# A Nanobody on the Basic Face of a GIY-YIG Domain

The most distinctive residue of this site was a leucine, exposed on a short helical stretch of a surface otherwise crowded with lysines and arginines. A binder settling here had to cover one greasy patch while answering a good deal of positive charge.

The target was a GIY-YIG domain-containing protein from Bacteria candidate phyla, belonging to a fold best known from DNA-cutting enzymes. The binder was a nanobody. Structures and outcomes alike were computed, the effects on binding being read from a structure prediction model's own assessment of the interface; nothing was measured.

Target sequence: MHYVYLLLSSKKKWIYIGCTDDLKRRFLDHQKGKILSTKAYKPLCLTYYEAYLNKTDARTREIELKK

Starting nanobody: EVQLVESGGGLVQAGDSLRLSCTASGRTDNILAMAWFRQAPGKEREFVSVIQVKDGEPDYADSVRGRFSISADSAKNTVYLQMNSLKPEDTAVYYCAVEIEYYDEDSDDDKFEIHWGQGTQVTVSS

Here is the predicted structure of the unmutated complex.
């Protein structure tokens, strides 16, 4: 299963969009501050995700959302 | 390929200030944040500060909060670390870091890869 997800910052009006095959692991990495690209905007909240069987569909959707 | 060039390290006395700078060159389009880490002899590399380059949002390790200030000049792909009220405990090699985010088609996963500078020595004598 392939996930496209959206994180909201509680600190500031800011969103992050990503793609992963392990949503629980990836969200924990963000929450723990292991990812520099989102660290300054912690706390982060997982507010939305979509699941796709086909990884190409998930990647296409990620690109659409990042517009 | 991203290249990082650090400068501003040196030998100072306790209570002095130093300003470090780091400039990123090459493929910089995917850089959302620039950071400073440090490594003292016999210790693991530790986080010092990070800044989101687009809007200037910073974060700091508790050990430096209130003494160090991070800033960015996004037009120059440059990050600065102003270090005030230096203590002997701040003695370390300071590393500039950037995180590159890319999609890895093999794993269908966004990957986060940290690129490091060569480091600049800061020595604070009592």
């Amino acid at each position: 299963m392939h996930y496209v997800y959206l994180l909201l910052s509680s600190k500031k009006k800011w969103i992050y969009i990503g793609c992963t095959d392990d949503l629980k692991r990836r969200f924990l990495d963000h929450q723990k501050g292991k990812i520099l690209s989102t660290k300054a905007y912690k706390p982060l909240c997982l507010t939305y995700y979509e699941a796709y069987l086909n990884k190409t569909d998930a990647r296409t959707r990620e690109i659409e959302l990042k517009k | 390929e991203v290249q990082l060039v650090e400068s501003g390290g040196g030998l100072v006395q306790a209570g002095d200030s130093l300003r470090l700078s780091c400039t990123a060159s090459g493929r910089t389009d995917n850089i959302l944040a620039m950071a400073w880490f440090r490594q003292a002899p016999g210790k693991e590399r530790e986080f010092v500060s990070v800044i989101q380059v687009k809007d200037g949002e910073p974060d700091y390790a508790d050990s430096v909060r209130g003494r160090f200030s991070i800033s960015a000049d996004s037009a120059k792909n440059t990050v600065y670390l102003q270090m005030n009220s230096l203590k002997p405990e701040d003695t370390a090699v300071y590393y500039c870091a950037v995180e590159i985010e890319y999609y890895d088609e093999d794993s269908d996963d966004d990957k986060f890869e940290i690129h490091w500078g060569q480091g600049t020595q800061v020595t604070v004598s009592s």

Numbering ran sequentially along each chain, not by an antibody scheme. The leucine was the target's L36. In the starting model, the binder's A35, F37 and I114 packed against it, and E99 in CDR3 hydrogen-bonded to the backbone of L36 and S37. Further along CDR3, the binder's D110 paired backbone to backbone with the target's C19, while E101 reached Y16 and K66. CDR2 covered the target's K11, A40 and Y41. In each round, replacements were made on the best design so far, called the parent.

## 1. Y103H

The binder's Y103, in CDR3, packed on the target's R59. This round replaced it with histidine. Model output for Y103H: predicted binding to the target was about unaltered, and the parent stayed. H103 still packed on R59 and added a hydrogen bond to it, while the binder's F112 lost its contact with the target's Y16. A likely reason is that one aromatic ring stood in for another.

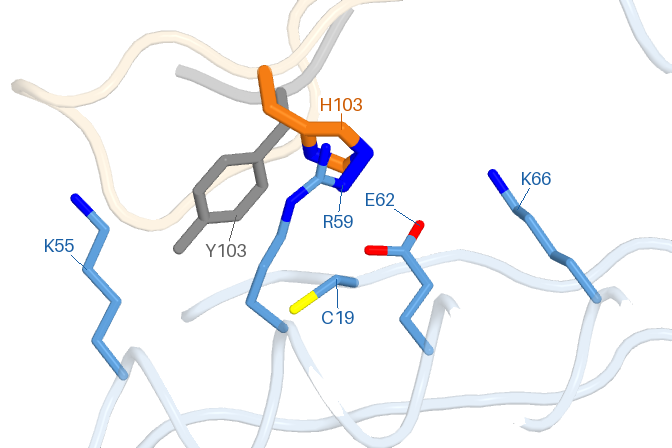
Close-up of Y103H with the target's C19, K55, R59, E62 and K66; the old side chain is gray, the new one orange and the target's residues blue. Each close-up shows one of several predicted models, with close polar atoms joined by dashes; the discussion ignores those that don't recur across predictions.

## 2. D55T and I114R

Two binder positions changed together. D55, in CDR2, hydrogen-bonded to the target's Y41; I114, at the end of CDR3, packed on L36. Judged against the parent, the D55T and I114R variant's predicted hold on the target was firmer, and it became the new parent. T55 kept the hydrogen bond to Y41 and also packed on it. R114 still packed on L36, and its side chain hydrogen-bonded to the backbone of K34. The binder's Q52 lost its hydrogen bond to the backbone of S37. Arginine's long, polar-tipped chain probably suited a site offering both grease and backbone, though the two replacements were not separated.

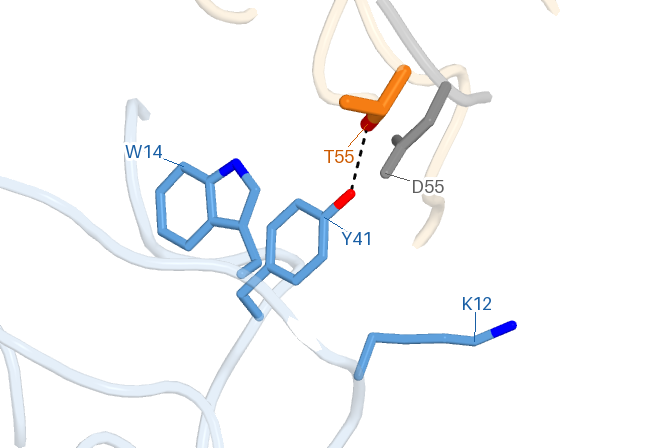
Close-up of D55T with the target's K12, W14 and Y41.

## 3. L32E and E99R

The binder's L32, in CDR1, packed on the target's S37. E99 packed on I35 and L36, and its side chain hydrogen-bonded to S37 and to the backbone of L36 and S37. Here L32E with E99R lowered predicted binding by a large margin, and the parent was retained. The model no longer settled on a reliable placement, so no new contacts could be read. One plausible cause is that R99 brought positive charge to a neighborhood already holding the target's K34 and K39, but E32 may share the blame.

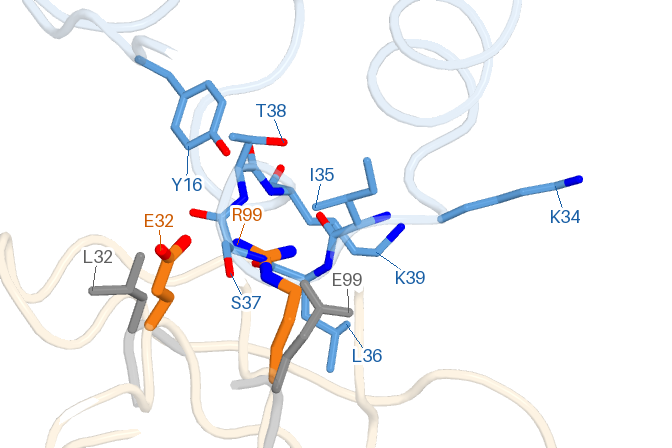
Close-up of E99R and L32E, the variant laid onto the earlier design's pose, with the target's Y16, K34, I35, L36, S37, T38 and K39.

## 4. D110G

The binder's D110 was paired with the target's C19 through its backbone, and its side chain also hydrogen-bonded to the backbone of C19. Its backbone reached R26 as well, while its charge lay close to that of E62. Bearing the D110G substitution, the binder was predicted to bind with about unchanged strength, and the parent stayed. G110 made no lasting contact with the target. The binder's D104 gained a backbone hydrogen bond to K55, while E99 lost its hydrogen bonds to S37 and D108 its packing on K55. These contacts do not explain why so much could be given up at so little predicted cost.

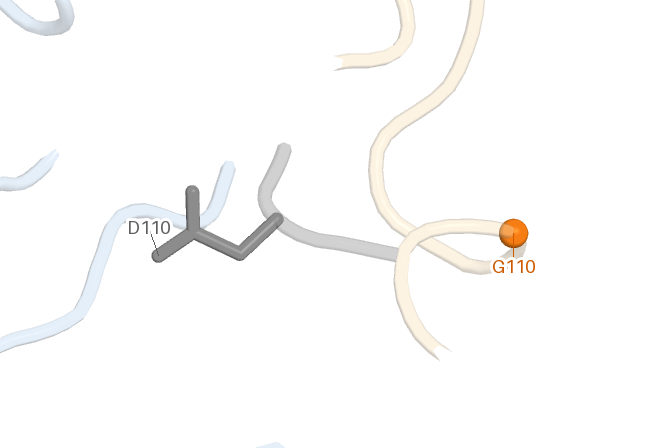
Close-up of D110G, the old binder laid onto the new pose, with no target residue close enough to be drawn.

## 5. E99Y and E101G

Two CDR3 glutamates were replaced. In the parent, E99 held I35, L36 and S37 as before, and E101 packed on and hydrogen-bonded to the target's Y16. Model output for E99Y with E101G: predicted binding to the target was severely impaired, and the parent was kept. The interface could not be placed with confidence. Both replacements removed a negative charge from a binder facing a basic surface, which may be the reason; their separate shares are unknown.

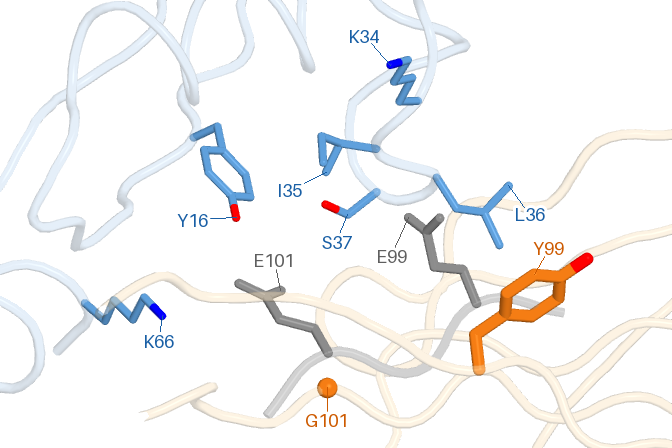
Close-up of E99Y and E101G with the target's Y16, K34, I35, L36, S37 and K66.

## 6. D59S

The binder's D59, in CDR2, packed on the target's A40. Judged against the parent, the D59S variant's predicted hold was neither clearly firmer nor looser, so the parent went forward unchanged. S59 packed on A40 just as the aspartate had. Contact with a small, nonpolar alanine probably had little use for a charge.

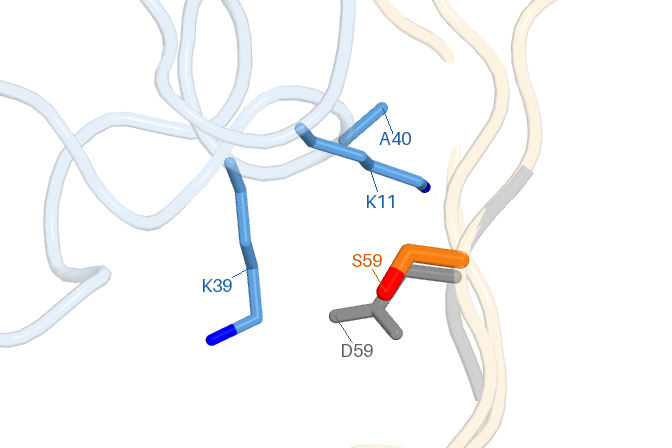
Close-up of D59S with the target's K11, K39 and A40.

## 7. E99M and F112Y

E99 was replaced again, this time along with F112, a CDR3 phenylalanine that packed on the target's Y16, R26 and I35. Here E99M with F112Y lowered predicted binding sharply, and the parent remained in place. Once more the model gave no dependable arrangement of the interface. Methionine has neither the charge nor the hydrogen-bonding groups of glutamate, which may account for much of the loss, although the hydroxyl added by Y112 cannot be excluded.

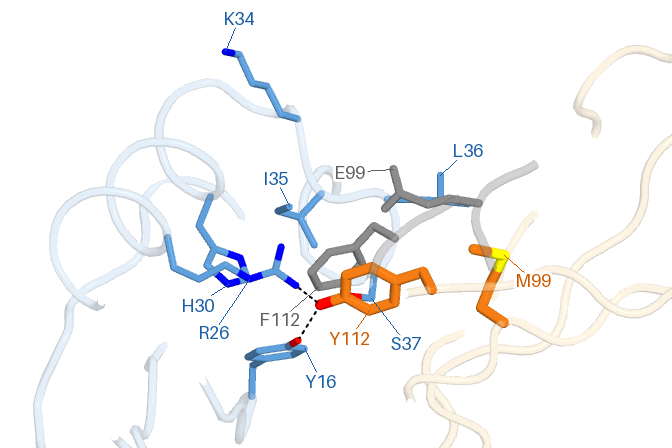
Close-up of F112Y and E99M with the target's Y16, R26, H30, K34, I35, L36 and S37.

## 8. Q52N and D109Q

The binder's Q52, in CDR2, packed on the target's Y41. D109, in CDR3, packed on and hydrogen-bonded to T20 and formed salt bridges with R25 and R26, but also sat near the like-charged D21. Bearing the Q52N and D109Q substitutions, the binder was predicted to bind the target more strongly, and this variant became the parent. N52 still packed on Y41. Q109 kept its packing on T20 and hydrogen-bonded to T20, D21 and R26. Elsewhere, E57 lost its salt bridge with K12 and E99 its hydrogen bond to the side chain of S37. A neutral amide probably sat more easily beside D21 than an acid did, but the pair was tested only together.

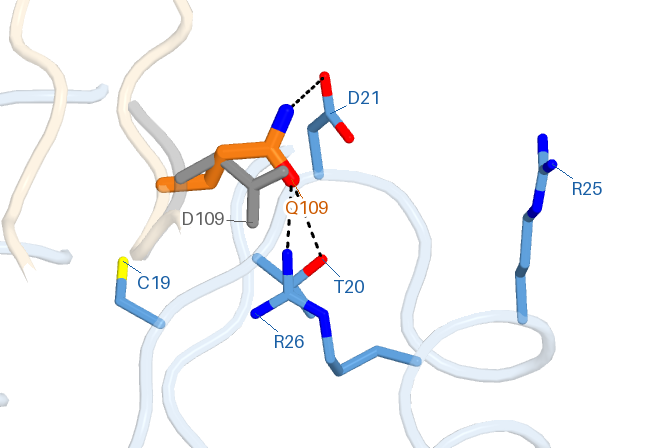
Close-up of D109Q with the target's C19, T20, D21, R25 and R26.

## 9. V50R and D108S

The binder's V50, in CDR2, packed on the target's L36, K39 and A40. D108, in CDR3, hydrogen-bonded to H2 and packed on H2 and K55. Model output for V50R with D108S: predicted binding to the target was severely impaired, and the parent was retained. The binder adopted a different pose, in which R50 had no lasting contact and S108 only grazed R25. Positive charge at position 50, opposite K39, is a reasonable suspect, though this round could not isolate it.

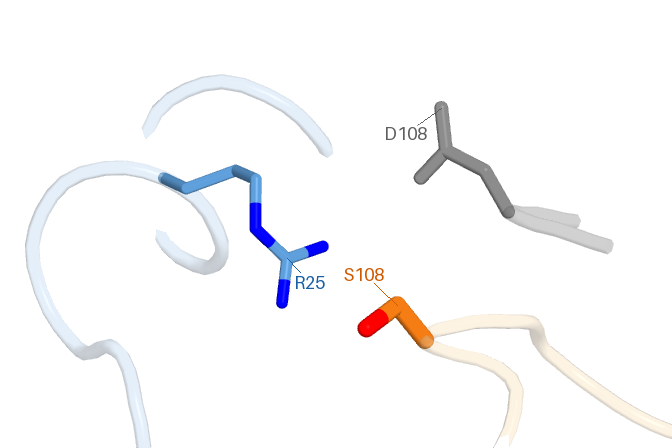
Close-up of D108S, the old binder laid onto the new pose, with the target's R25.

## 10. D108G

D108 was replaced alone, its contacts with H2 and K55 being those of the parent. Judged against the parent, the D108G variant's predicted hold on the target was firmer, and it became the new parent. G108 kept a hydrogen bond to H2 through its backbone. The binder's E101 gained a salt bridge with K66, and D106 a backbone hydrogen bond to K55. Removing one negative charge from an acid-rich loop may have eased repulsion within it.

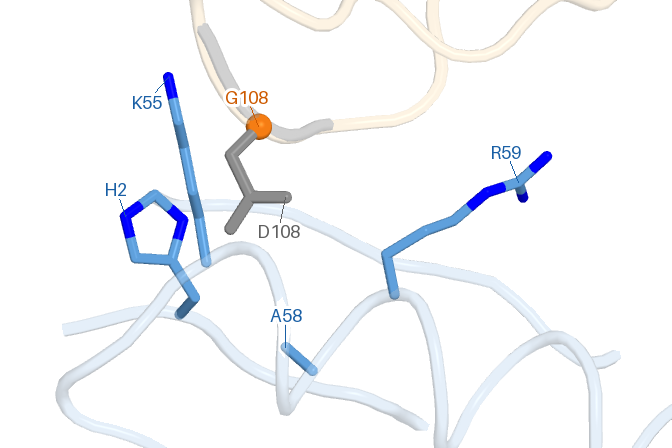
Close-up of D108G with the target's H2, K55, A58 and R59.

## 11. I100L and D110T

The binder's I100 had no lasting contact with the target; D110 held C19 and R26 beside E62, as before. Here I100L with D110T lowered predicted binding, and the parent stayed. L100 also made no lasting contact. T110 kept its hydrogen bonds to C19 and R26 and added one to E62, but no longer packed on C19. F112 gained packing on Y16, while G108 lost its hydrogen bond to H2 and Q109 its hydrogen bond to D21. Those lost polar contacts may have contributed, but the result cannot be assigned to either replacement.

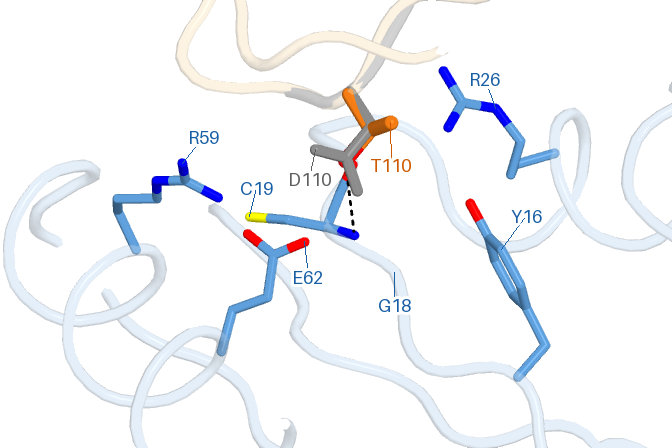
Close-up of D110T with the target's Y16, G18, C19, R26, R59 and E62.

## 12. Y103W

The binder's Y103, still packed on the target's R59, was replaced by tryptophan. Bearing the Y103W substitution, the binder was predicted to bind with about unchanged strength, and the parent was kept. W103 packed on both C19 and R59. The binder's D110 gained a salt bridge with R59, and D106 lost its hydrogen bond to K55. As with histidine, an aromatic ring remained against the arginine, which probably explains the small effect.

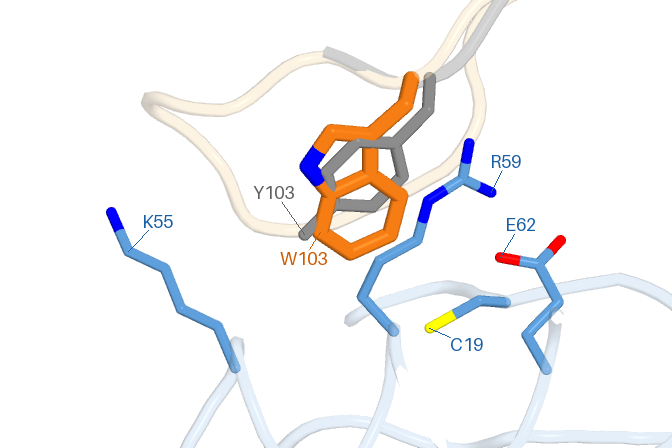
Close-up of Y103W with the target's C19, K55, R59 and E62.

## 13. L32N and D110E

L32 packed on the target's S37, and D110 held C19 and R26 close to E62. Model output for L32N with D110E: predicted binding to the target was about unaltered, and the parent went forward. N32 made only marginal contact with S37. E110 kept the hydrogen bonds to C19 and R26, stayed near E62, and formed salt bridges with R59 and K66. In exchange, E101 lost its salt bridge with K66, and G108 its hydrogen bond to H2. N52 gained a hydrogen bond to the backbone of S37. The gains and losses in charge pairing may roughly have cancelled.

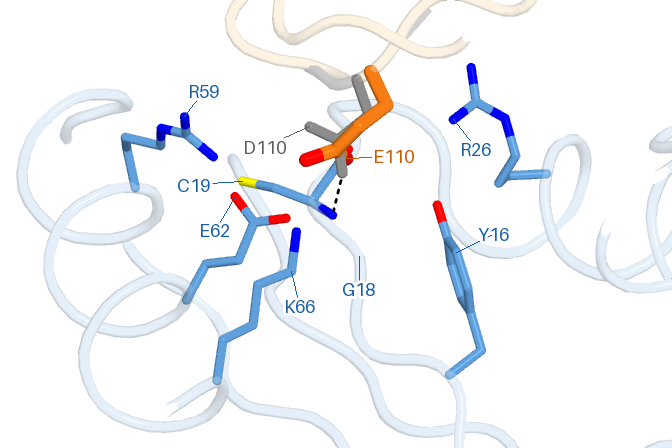
Close-up of D110E with the target's Y16, G18, C19, R26, R59, E62 and K66.

## 14. Y103D and Q109T

Y103 packed on the target's R59, while Q109 packed on T20 and hydrogen-bonded to T20, D21 and R26. Judged against the parent, the Y103D and Q109T variant's predicted hold was much looser, and the parent was retained. D103 gained a salt bridge with R59, but T109 kept only its packing on T20. The contacts of E101 with K66 and of G108 with H2 also disappeared. Threonine is shorter than glutamine and lacks its amide, which fits the lost hydrogen bonds; the loss of the ring at 103 may matter too.

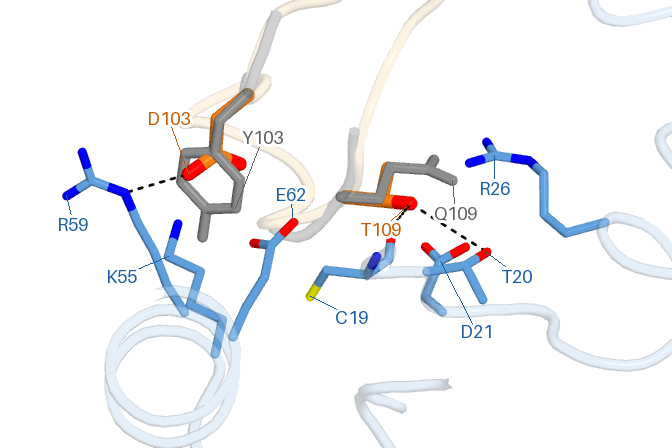
Close-up of Q109T and Y103D with the target's C19, T20, D21, R26, K55, R59 and E62.

## 15. G108A

The binder's G108 met the target's H2 through a backbone hydrogen bond. Here G108A kept predicted binding about steady, and the parent stayed. A108 packed on K55 instead, while E105 and D106 lost their backbone hydrogen bonds to that lysine. Alanine is also small and uncharged, which may be why the change mattered little.

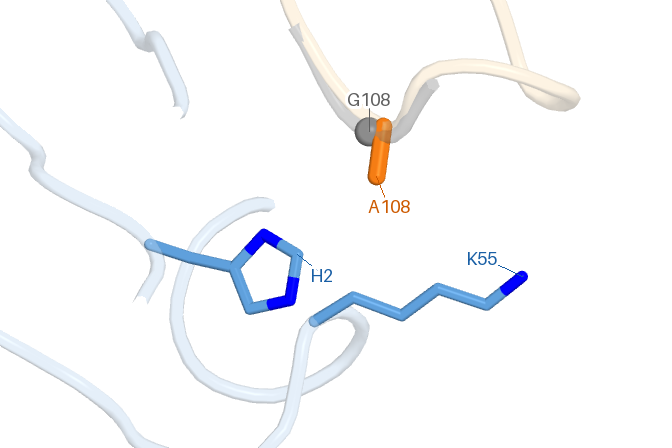
Close-up of G108A with the target's H2 and K55.

## 16. F112L

F112 packed on the target's R26 and I35 in the parent. Bearing the F112L substitution, the binder was predicted to bind the target less strongly, and the parent was kept. L112 still packed on I35 but lost R26, even as N52 gained a hydrogen bond to the backbone of S37. Leucine is greasy but not aromatic, so the missing ring is the likely reason.

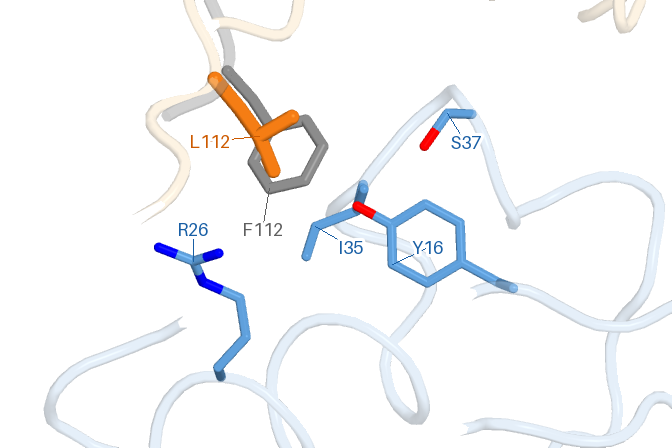
Close-up of F112L with the target's Y16, R26, I35 and S37.

## 17. E57A

The binder's E57, in CDR2, packed on the target's K11, K12, A40 and Y41 and formed a salt bridge with K11. Model output for E57A: predicted binding to the target was about unaltered, and the parent stayed. A57 packed only on Y41, and the neighboring P58 lost its backbone hydrogen bond to K11. N52 gained a hydrogen bond to the backbone of S37. The contacts do not show clearly why losing the salt bridge cost so little.

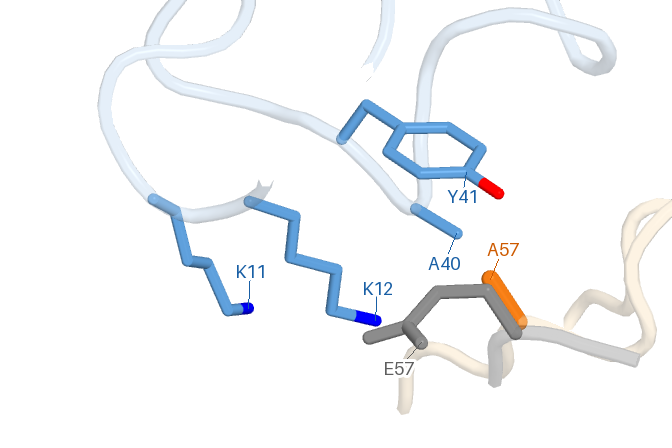
Close-up of E57A with the target's K11, K12, A40 and Y41.

## 18. E105T

The binder's E105, in CDR3, met the target's K55 through a backbone hydrogen bond. Judged against the parent, the E105T variant's predicted hold was neither clearly firmer nor looser, and the parent was retained. T105 made the same backbone hydrogen bond. Such a contact depends little on the side chain, which probably explains the result.

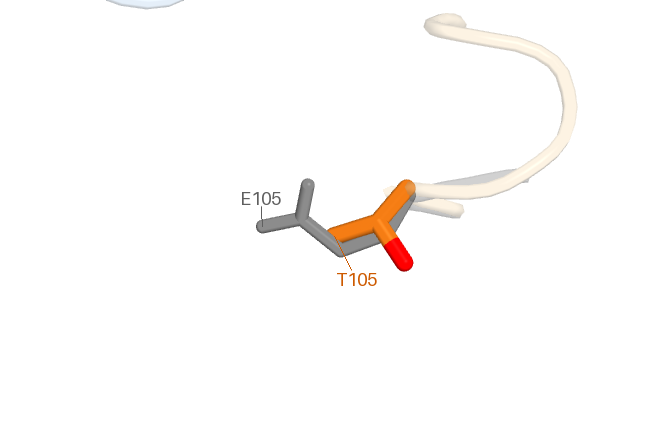
Close-up of E105T, with no target residue close enough to be drawn.

## The best design

The best design was the parent established by D108G in round 10. It carried Q52N, D55T, D108G, D109Q and I114R, and was predicted to bind far better than the starting nanobody.

Final nanobody: EVQLVESGGGLVQAGDSLRLSCTASGRTDNILAMAWFRQAPGKEREFVSVINVKTGEPDYADSVRGRFSISADSAKNTVYLQMNSLKPEDTAVYYCAVEIEYYDEDSGQDKFERHWGQGTQVTVSS

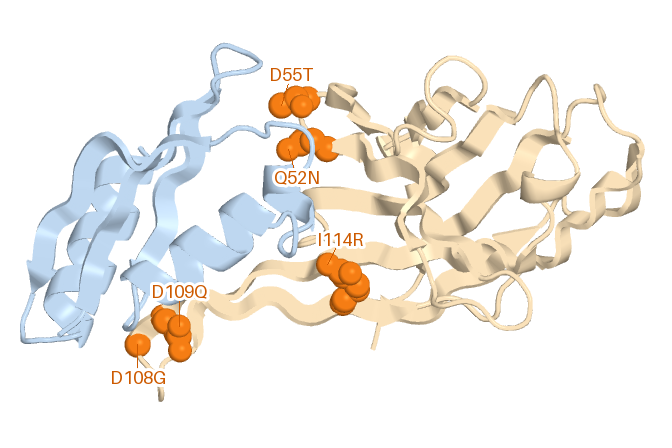
The whole final complex, target pale blue and binder pale orange, with the side chains that differ from the start as orange spheres.

## What this target wants from a binder

The predictions favor an acid at binder position 99, where a glutamate side chain can hydrogen-bond to the backbone of the target's L36 and S37. Arginine, tyrosine and methionine there all accompanied large losses, though always beside a second replacement. E101, facing Y16 and K66, also looks worth keeping, on the weaker evidence of one paired round.

Position 112 favors phenylalanine: leucine alone was predicted to be worse, and tyrosine failed in company with E99M. Position 103 accepted tyrosine, histidine or tryptophan against R59, so an aromatic ring is a sound choice there; aspartate appeared only in a failed pair. At 109, glutamine's hydrogen bonds to T20, D21 and R26 are favored over threonine's simple packing, again with the doubt that paired replacements leave.

Position 108 favors a small, uncharged residue, glycine or alanine, over aspartate, although serine was part of a failed pair. Arginine at 114 and threonine at 55 came from one successful pair and are best kept together, as are asparagine at 52 and glutamine at 109. Position 110 tolerated glycine, and glutamate alongside L32N, so its many contacts overstate its predicted importance; threonine there, paired with I100L, did worse.

Positions 57, 59 and 105 tolerated the replacements tried and offer room for other needs. The main thing to avoid is positive charge at 50 or 99, near the target's lysines, even though neither arginine was tested alone. A basic surface does not reward every added acid, either: two of the favored changes, at 108 and 109, replaced aspartates.